Mutating a minibinder against a DUF190 domain-containing protein

The surface that this binder covers on its target, a DUF190 domain-containing protein, consists mostly of beta strands. Their exposed edges offer backbone hydrogen bonds, and their side chains form a mix of hydrophobic and charged patches. The binder, a 70-residue miniprotein, lays its own strands alongside them.

Target sequence: MSTTNHDAESADATEPLLTTRSKKVRFYIPIEKDGAKEIVETVITRLARHFGGATRLPAKGAYVMNDGELVLEEVAVVDCFGVDGGLDELSQIACEIKAGLDEESVAFEITDVATAFA

Starting binder sequence: GRRLRLSVRSDFDPEEVEAVLEIVELLRERGVDVRVAYDGDQLIASATFTLGDDLWVARFPVDDDRFELR

Predicted structure:
Amino acid sequence: MSTTNHDAESADATEPLLTTRSKKVRFYIPIEKDGAKEIVETVITRLARHFGGATRLPAKGAYVMNDGELVLEEVAVVDCFGVDGGLDELSQIACEIKAGLDEESVAFEITDVATAFA
Amino acid sequence: GRRLRLSVRSDFDPEEVEAVLEIVELLRERGVDVRVAYDGDQLIASATFTLGDDLWVARFPVDDDRFELR
């Protein structure tokens, strides 16, 4: 929900920014295995359809396995804002990534952010 | 053991690899600037950092006794 500035209604030159406190998800998707690029595109599409958008960033990952092995790999970071109340959808997406890549675990994180939409 | 074994899934510059290993070891030892959350039944710490022009994400398992949920 946007916060209305109490002075905004009398000023035509500047609209207040709609600021909301919301949650952002960030997925970390390894991209070197067969089929990973298709999974990244599916995740982006699903997030965009359900939450209204997704942003992809290239990154590198340093993942420590349970046996102490450090794995370095190329990853795609996929961000999506406005995921409040969407934990079921996010969990399904994480499960699909895990299954599709045959990964031991799938990393995603949810953080509180101040989000502005114009 | 007391040090990580290295497995590299892509070609990385050896100097970059050494720097990343150092950073990850520091994150594991200090426990600062990491986020800790459950992944299934396992407690996982994660952090992001920049090395050169690259965004890096580190993830490693932790014990509750060494890291508190943040």

All structures and mutation effects described here come from computational prediction, and none is measured. Each step mutates the running best, initially the starting binder, and is compared with it.

Step 1. R59→I is predicted to be neutral, and the starting binder remains the running best. On the binder's fourth strand, R59 pairs through its backbone with target A62 and V64 and rests against target Y63 and A107. Isoleucine keeps the pairing and the Y63 contact, and trades target A107 for Y28. The positive charge therefore seems dispensable here.

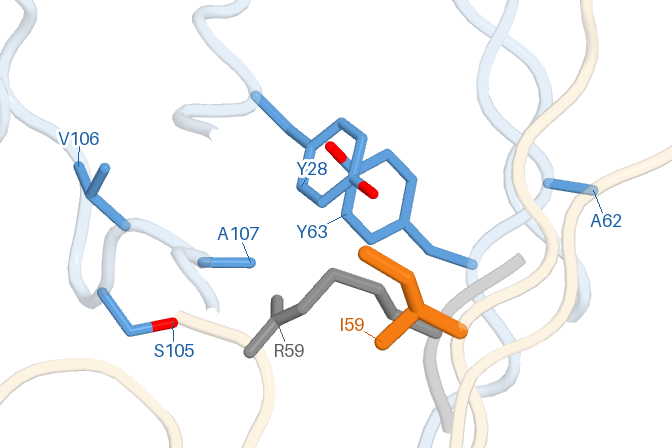
R59→I beside target Y28, A62, Y63 and A107, with the old side chain in gray, the new one in orange and target residues in blue. Throughout, dashed lines are the polar contacts of just the one model drawn; the description keeps to bonds found in a majority of the models.

Step 2. D39→A + S46→I + R59→I comes out ahead in the prediction and becomes the running best. On the binder's third strand, S46 only grazes target E109, whereas I46 lies against target Y28. A39, on the second strand, gives up a hydrogen bond to target S105, and I59 retains its strand pairing. Binder I44 also gains contact with target A107. Added hydrophobic packing is a plausible cause, but only R59→I has been tried alone, so no single mutation can take the credit.

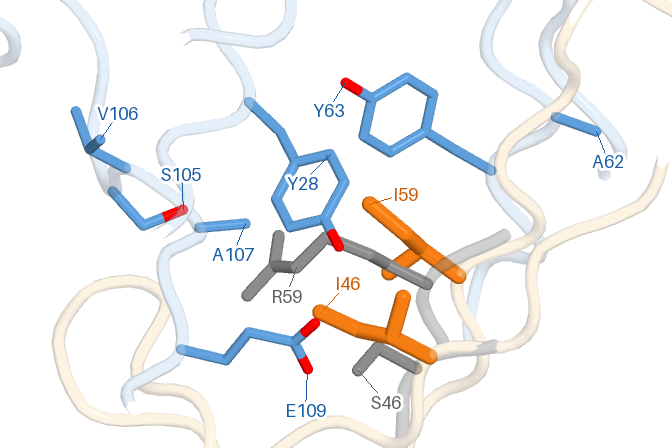
R59→I and S46→I with target Y28, Y63, A107 and E109 among their neighbors.

Step 3. D64→Q leaves the modelled interaction about the same and is not kept. Neither side chain makes a lasting contact with the target from this binder loop, which fits the result. A few contacts elsewhere lapse at no evident cost.

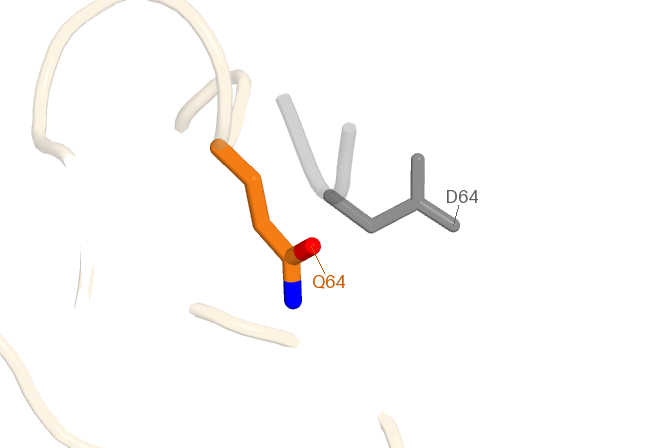
D64→Q, with the old binder laid onto the new pose and no target residue near enough to draw.

Step 4. F12→D brings a large predicted loss and is discarded. From a binder loop, the phenylalanine ring nestles among target K60, L72, E73 and E74, while aspartate holds on to none of them. Even charged residues have hydrocarbon stems that a ring can cover. Aspartate probably fails both because it cannot fill that space and because its charge is unwelcome near the glutamates.

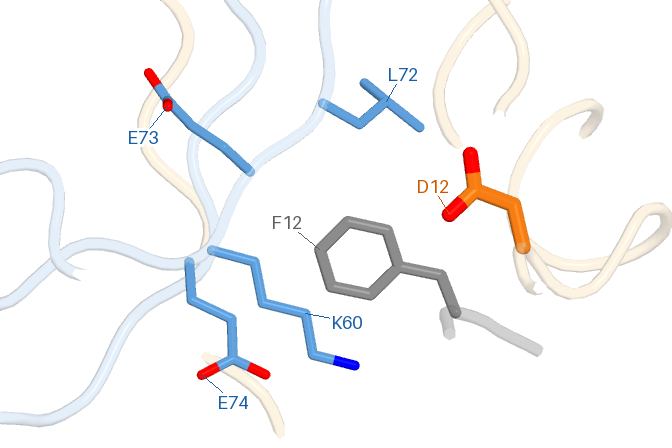
F12→D beside target K60, L72, E73 and E74.

Step 5. With R5→M, the modelled interaction gets much weaker, so arginine stays. Both residues pair the binder's first strand with the backbone of target G68 and L70, but only arginine forms a salt bridge with target D67. Methionine has length without charge or a side-chain hydrogen-bond donor, suggesting that a polar link to this target loop matters.

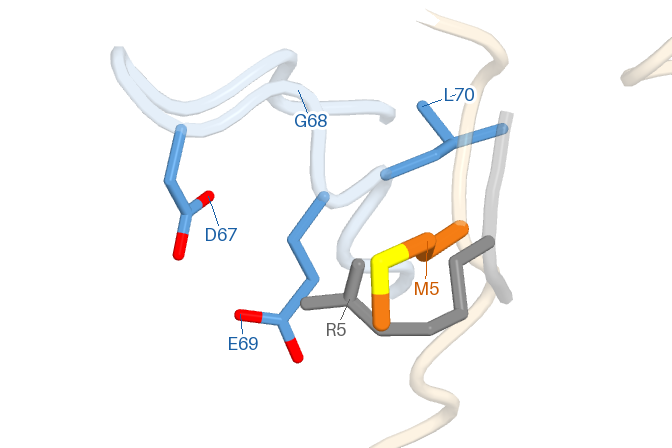
R5→M alongside target D67, G68, E69 and L70.

Step 6. L6→F + I46→T + P61→V falls far behind in the prediction and is dropped. On the binder's first strand, L6 touches target L70 and L72, but phenylalanine meets only L70. Binder T46 stays against target Y28 and adds a hydrogen bond to target E109, while V61, on the fourth strand, loses proline's contact with target V64. Poorer hydrophobic fit may outweigh the new hydrogen bond, though the three effects cannot be separated.

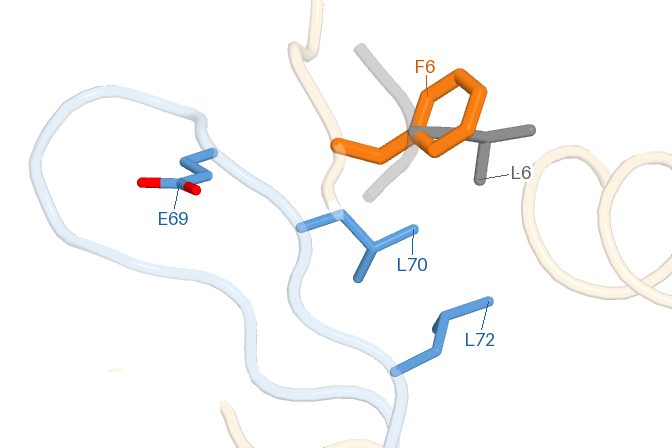
L6→F next to target E69, L70 and L72.

Step 7. A37→D + I44→M + I59→V is predicted to be deleterious and is not carried forward. On the binder's second strand, aspartate loosens the contact that A37 makes with target E109 and places one acid near another. On the third, M44 loses isoleucine's contact with target A107. Either could contribute, whereas binder V59 keeps the same partners as I59.

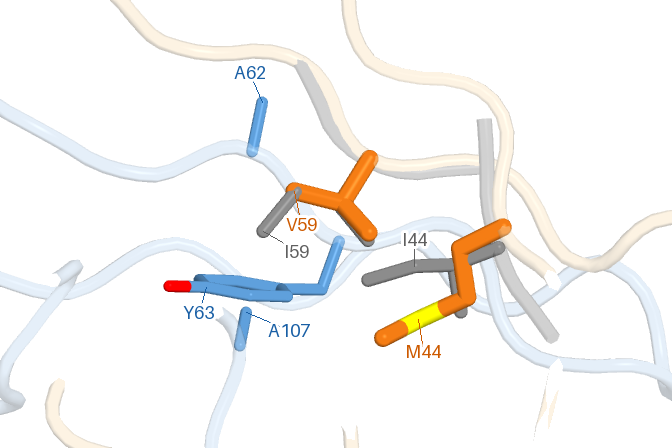
I59→V and I44→M near target A62, Y63 and A107.

Step 8. I59→L makes no appreciable difference to the prediction, and isoleucine is retained. Leucine preserves the backbone bonds to target A62 and V64 and still leans on target Y63. The position appears indifferent to where this hydrophobic side chain branches.

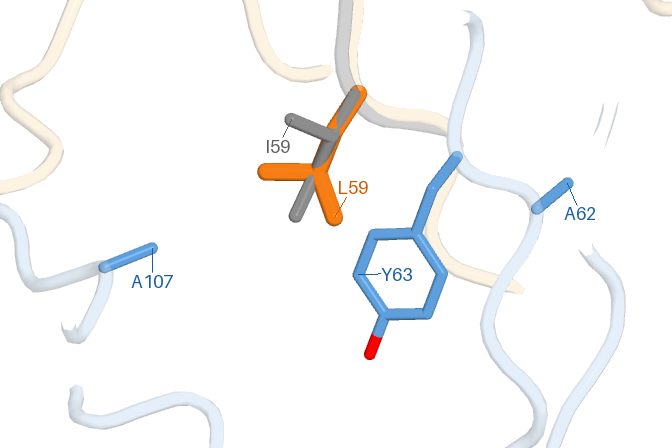
I59→L beside target A62, Y63 and A107.

Step 9. A37→G yields a predicted gain and joins the running best. Alanine sits against target E109, while glycine only brushes target F108 and E109, so the contacts do not explain the improvement. Losing the methyl group might let the binder's second strand settle more comfortably, but that is conjecture.

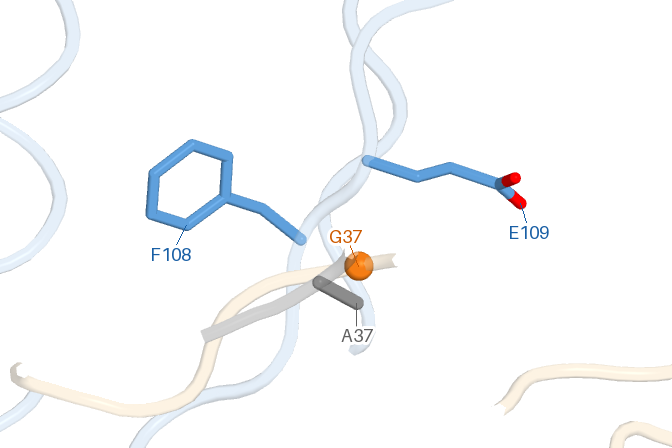
A37→G next to target F108 and E109.

Step 10. R5→V + R9→M + V24→M makes the modelled interaction much weaker and is rejected. Binder V5 loses the salt bridge to target D67, and M9, in a binder loop, loses the one to target E73, although both keep their backbone bonds. In the binder's first helix, M24 reaches target A62 as well as L70. Removing two arginines that face an acidic stretch is a likely cause, consistent with step 5. Binder R35 also ends up near the like charge of target R26.

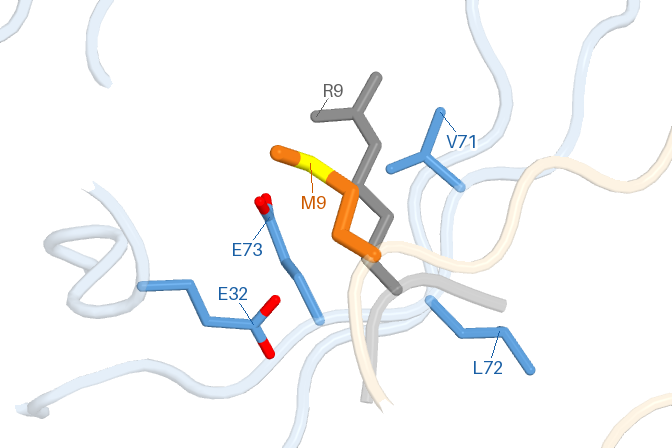
R9→M among target E32, V71, L72 and E73.

Step 11. S7→V + A19→L + V36→P is predicted to be beneficial, and all three mutations enter the running best. On the binder's first strand, valine gives up serine's hydrogen bond to target E69 but still lies against target E69 and V71. Binder position 19, in the helix, has no stable target contact before or after, and position 36, on the second strand, only skims target E109. Binder R5 loses its salt bridge to target D67, though it hydrogen-bonds to that residue's backbone. These contacts offer no clear reason for the gain; valine's preference for strands is one possibility.

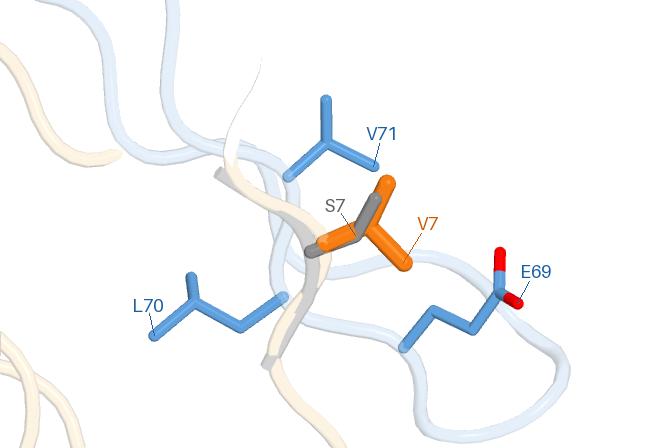
S7→V alongside target E69, L70 and V71.

Step 12. R5→A + V7→F + S10→D produces a large predicted loss and is set aside. Binder A5 cannot make arginine's hydrogen bond to the backbone of target D67, and F7 loses valine's contact with target V71. In the following binder loop, D10 replaces serine's hydrogen bond to target E32 with a negative charge close to target E32 and E74. Repulsion and lost contacts may both play a part.

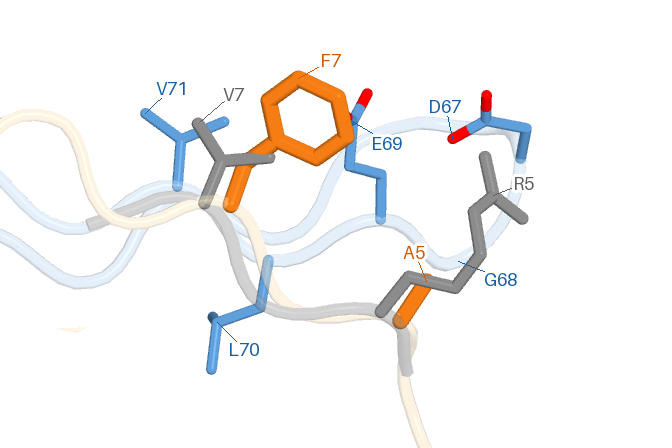
V7→F and R5→A along target D67 through V71.

Step 13. F12→D + A58→V + F60→Q comes out far behind in the prediction and is not kept. The variant cannot be placed reliably on the target, so its contacts are unknown. In the running best, F12 covers target L72 and its neighbors, while on the fourth strand A58 lightly touches target A62 and F60 rests on target V64. Given step 4, F12→D could be enough to account for the loss.

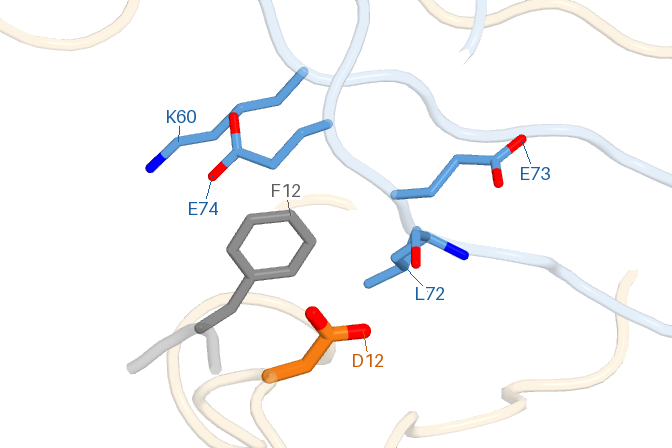
F12→D near target K60, L72, E73 and E74, with the variant laid onto the earlier design's pose.

Step 14. L6→V comes out level in the prediction, so leucine stays. The shorter valine keeps contact with target L72 but no longer reaches target L70. Binder L4 and V24 also cover that leucine, which may be why the omission is tolerated.

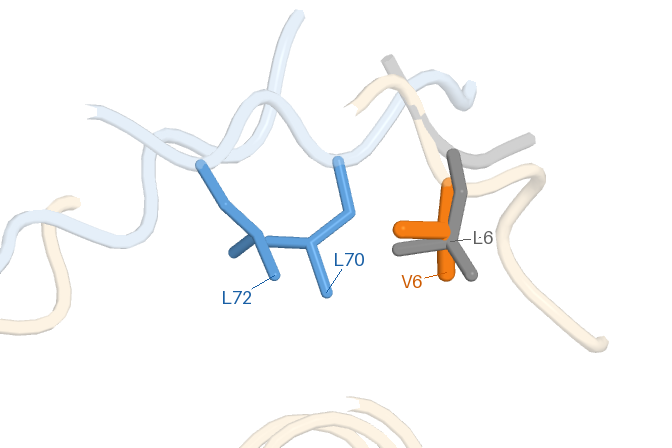
L6→V beside target L70 and L72.

Step 15. D54→Y is neutral in the prediction and is not adopted. On the binder's fourth strand, aspartate both touches target K60 and forms a salt bridge with it, while tyrosine keeps only the touch. A ring lying along the lysine may compensate, or the bridge from binder E16 to the same lysine may suffice.

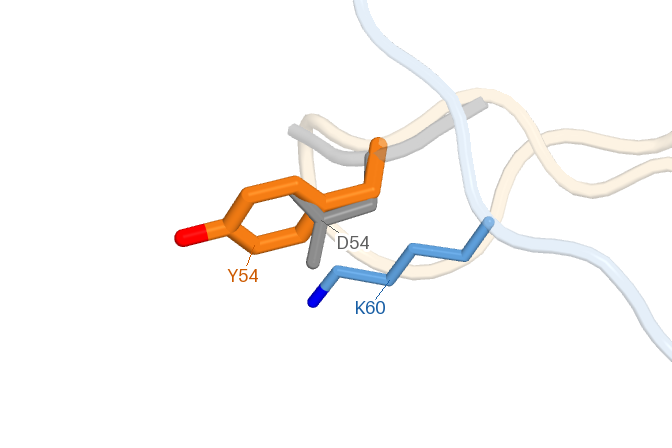
D54→Y next to target K60.

Step 16. Y38→T + I46→H + V57→R is predicted to be strongly deleterious, leaving the running best unchanged. Before mutation, binder Y38 pairs the second strand with target F108, I46 meets target Y28 and E109, and V57 touches target Y28 while pairing the fourth strand with target K60 and A62. No trustworthy arrangement emerges for the variant. More polar side chains may suit the surroundings of target Y28 poorly, but the responsible mutation is unknown.

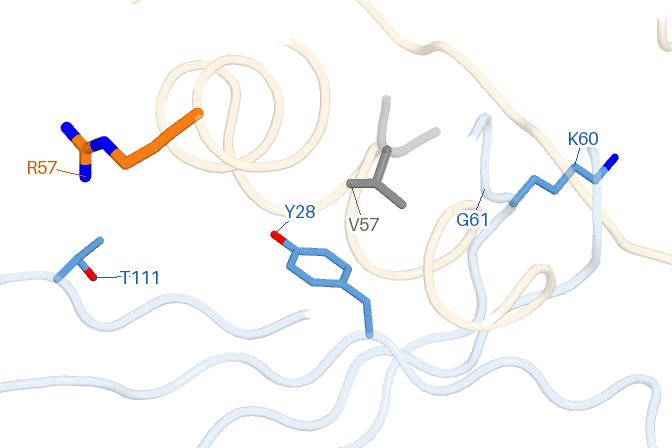
V57→R near target Y28, K60, G61 and T111, with the variant superimposed on the earlier design's pose.

Step 17. V8→M gives neither a predicted gain nor a loss, and valine remains. From the binder's first strand, methionine makes fuller contact with target L72, which valine scarcely reaches, and binder R5 picks up a salt bridge to target E69. Extra contacts do not necessarily improve a design.

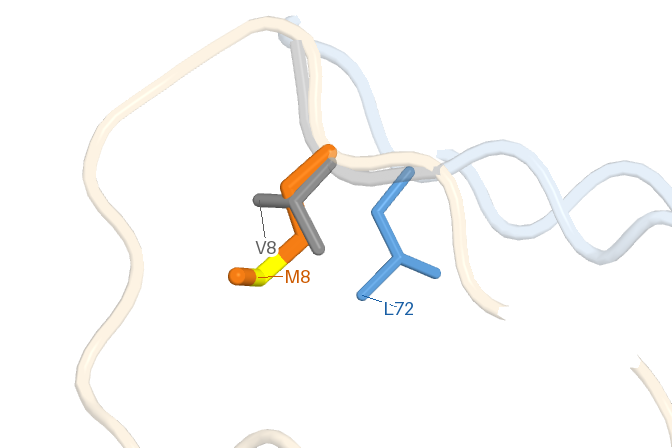
V8→M beside target L72.

Step 18. After Q42→N + I59→M + F60→V, the modelled interaction is much weaker, and the set is discarded. Position 42, on the binder's third strand, stays at the fringe of target N66. Binder M59 adds contacts with target Y28 and A107, but V60 hardly reaches target V64, where phenylalanine sits closely. Binder Y38 also stops resting against target F108. Losing the F60 ring is a reasonable suspect, although no step tests it alone.

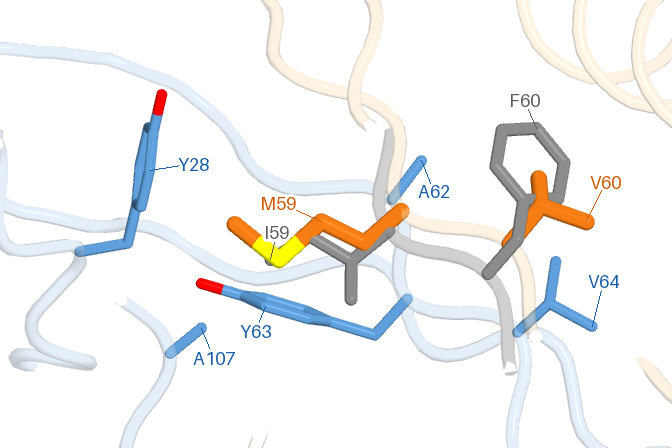
I59→M and F60→V with target Y28, A62, Y63, V64 and A107.

Step 19. L4→S + R5→N + W56→N causes a large predicted loss and is dropped. In the running best, loop residue L4 covers target V64, G68 and L70, R5 bonds to the backbone of target D67, and W56, on the fourth strand, spans target K60, G61, A62 and L72. The variant's position on the target is too uncertain to read contacts from. Smaller polar residues probably cannot replace so much buried surface, though the share of each mutation is unresolved.

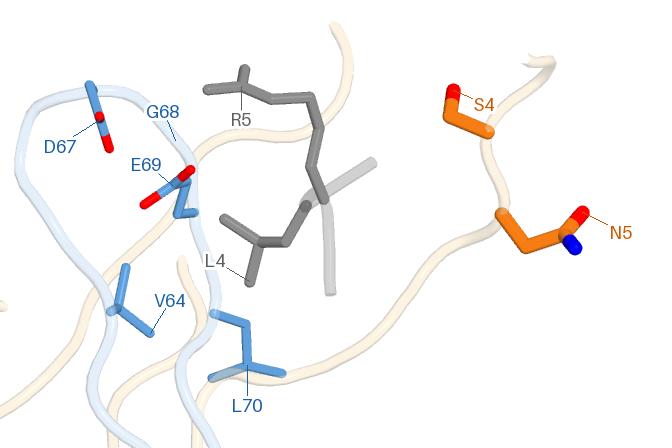
L4→S and R5→N near target V64 and D67 through L70, with the variant laid onto the earlier design's pose.

The best design overall is the one from step 11, which comes out far ahead of the start in the prediction and has a confidently modelled interface. It carries S7→V + A19→L + V36→P + A37→G + D39→A + S46→I + R59→I.

Final binder sequence: GRRLRLVVRSDFDPEEVELVLEIVELLRERGVDVRPGYAGDQLIAIATFTLGDDLWVAIFPVDDDRFELR

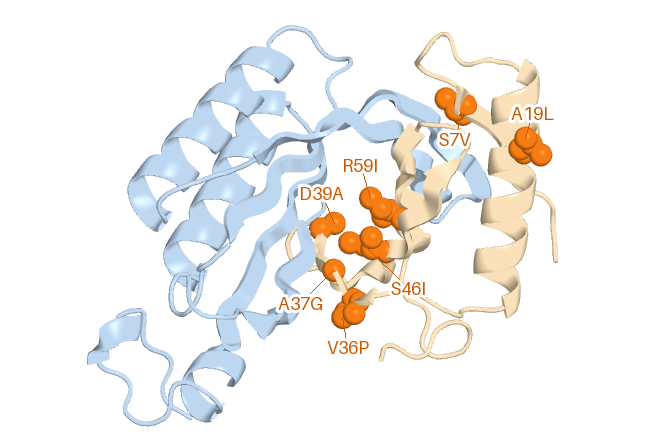
The whole final complex, with the target in pale blue, the binder in pale orange and side chains that differ from the start as orange spheres.

Against this target, the predictions favor a binder built on strand pairing. Binder positions 5, 7 and 9 bond to the backbone of target G68, L70 and L72, binder positions 55, 57 and 59 to target K60, A62 and V64, and binder Y38 to target F108. Hydrophobic side chains surround this framework. The clearest case is the ring of binder F12 beside target L72. Combined mutations give less direct support for binder L4, W56 and F60, and for binder I46 and V57 against target Y28.

Near the target's acidic residues, the predictions favor arginine at binder position 5 and, less certainly, R9 and S10. Glycine is preferred to alanine at binder position 37, while V7, L19, P36 and A39 are supported only as members of their sets. Binder positions 6, 8, 54, 59 and 64 tolerate the single mutations tried. The predictions argue against placing new acidic side chains near target E32, E73, E74 or E109, removing the binder's polar link to target D67, and replacing its interface aromatics with small or polar residues.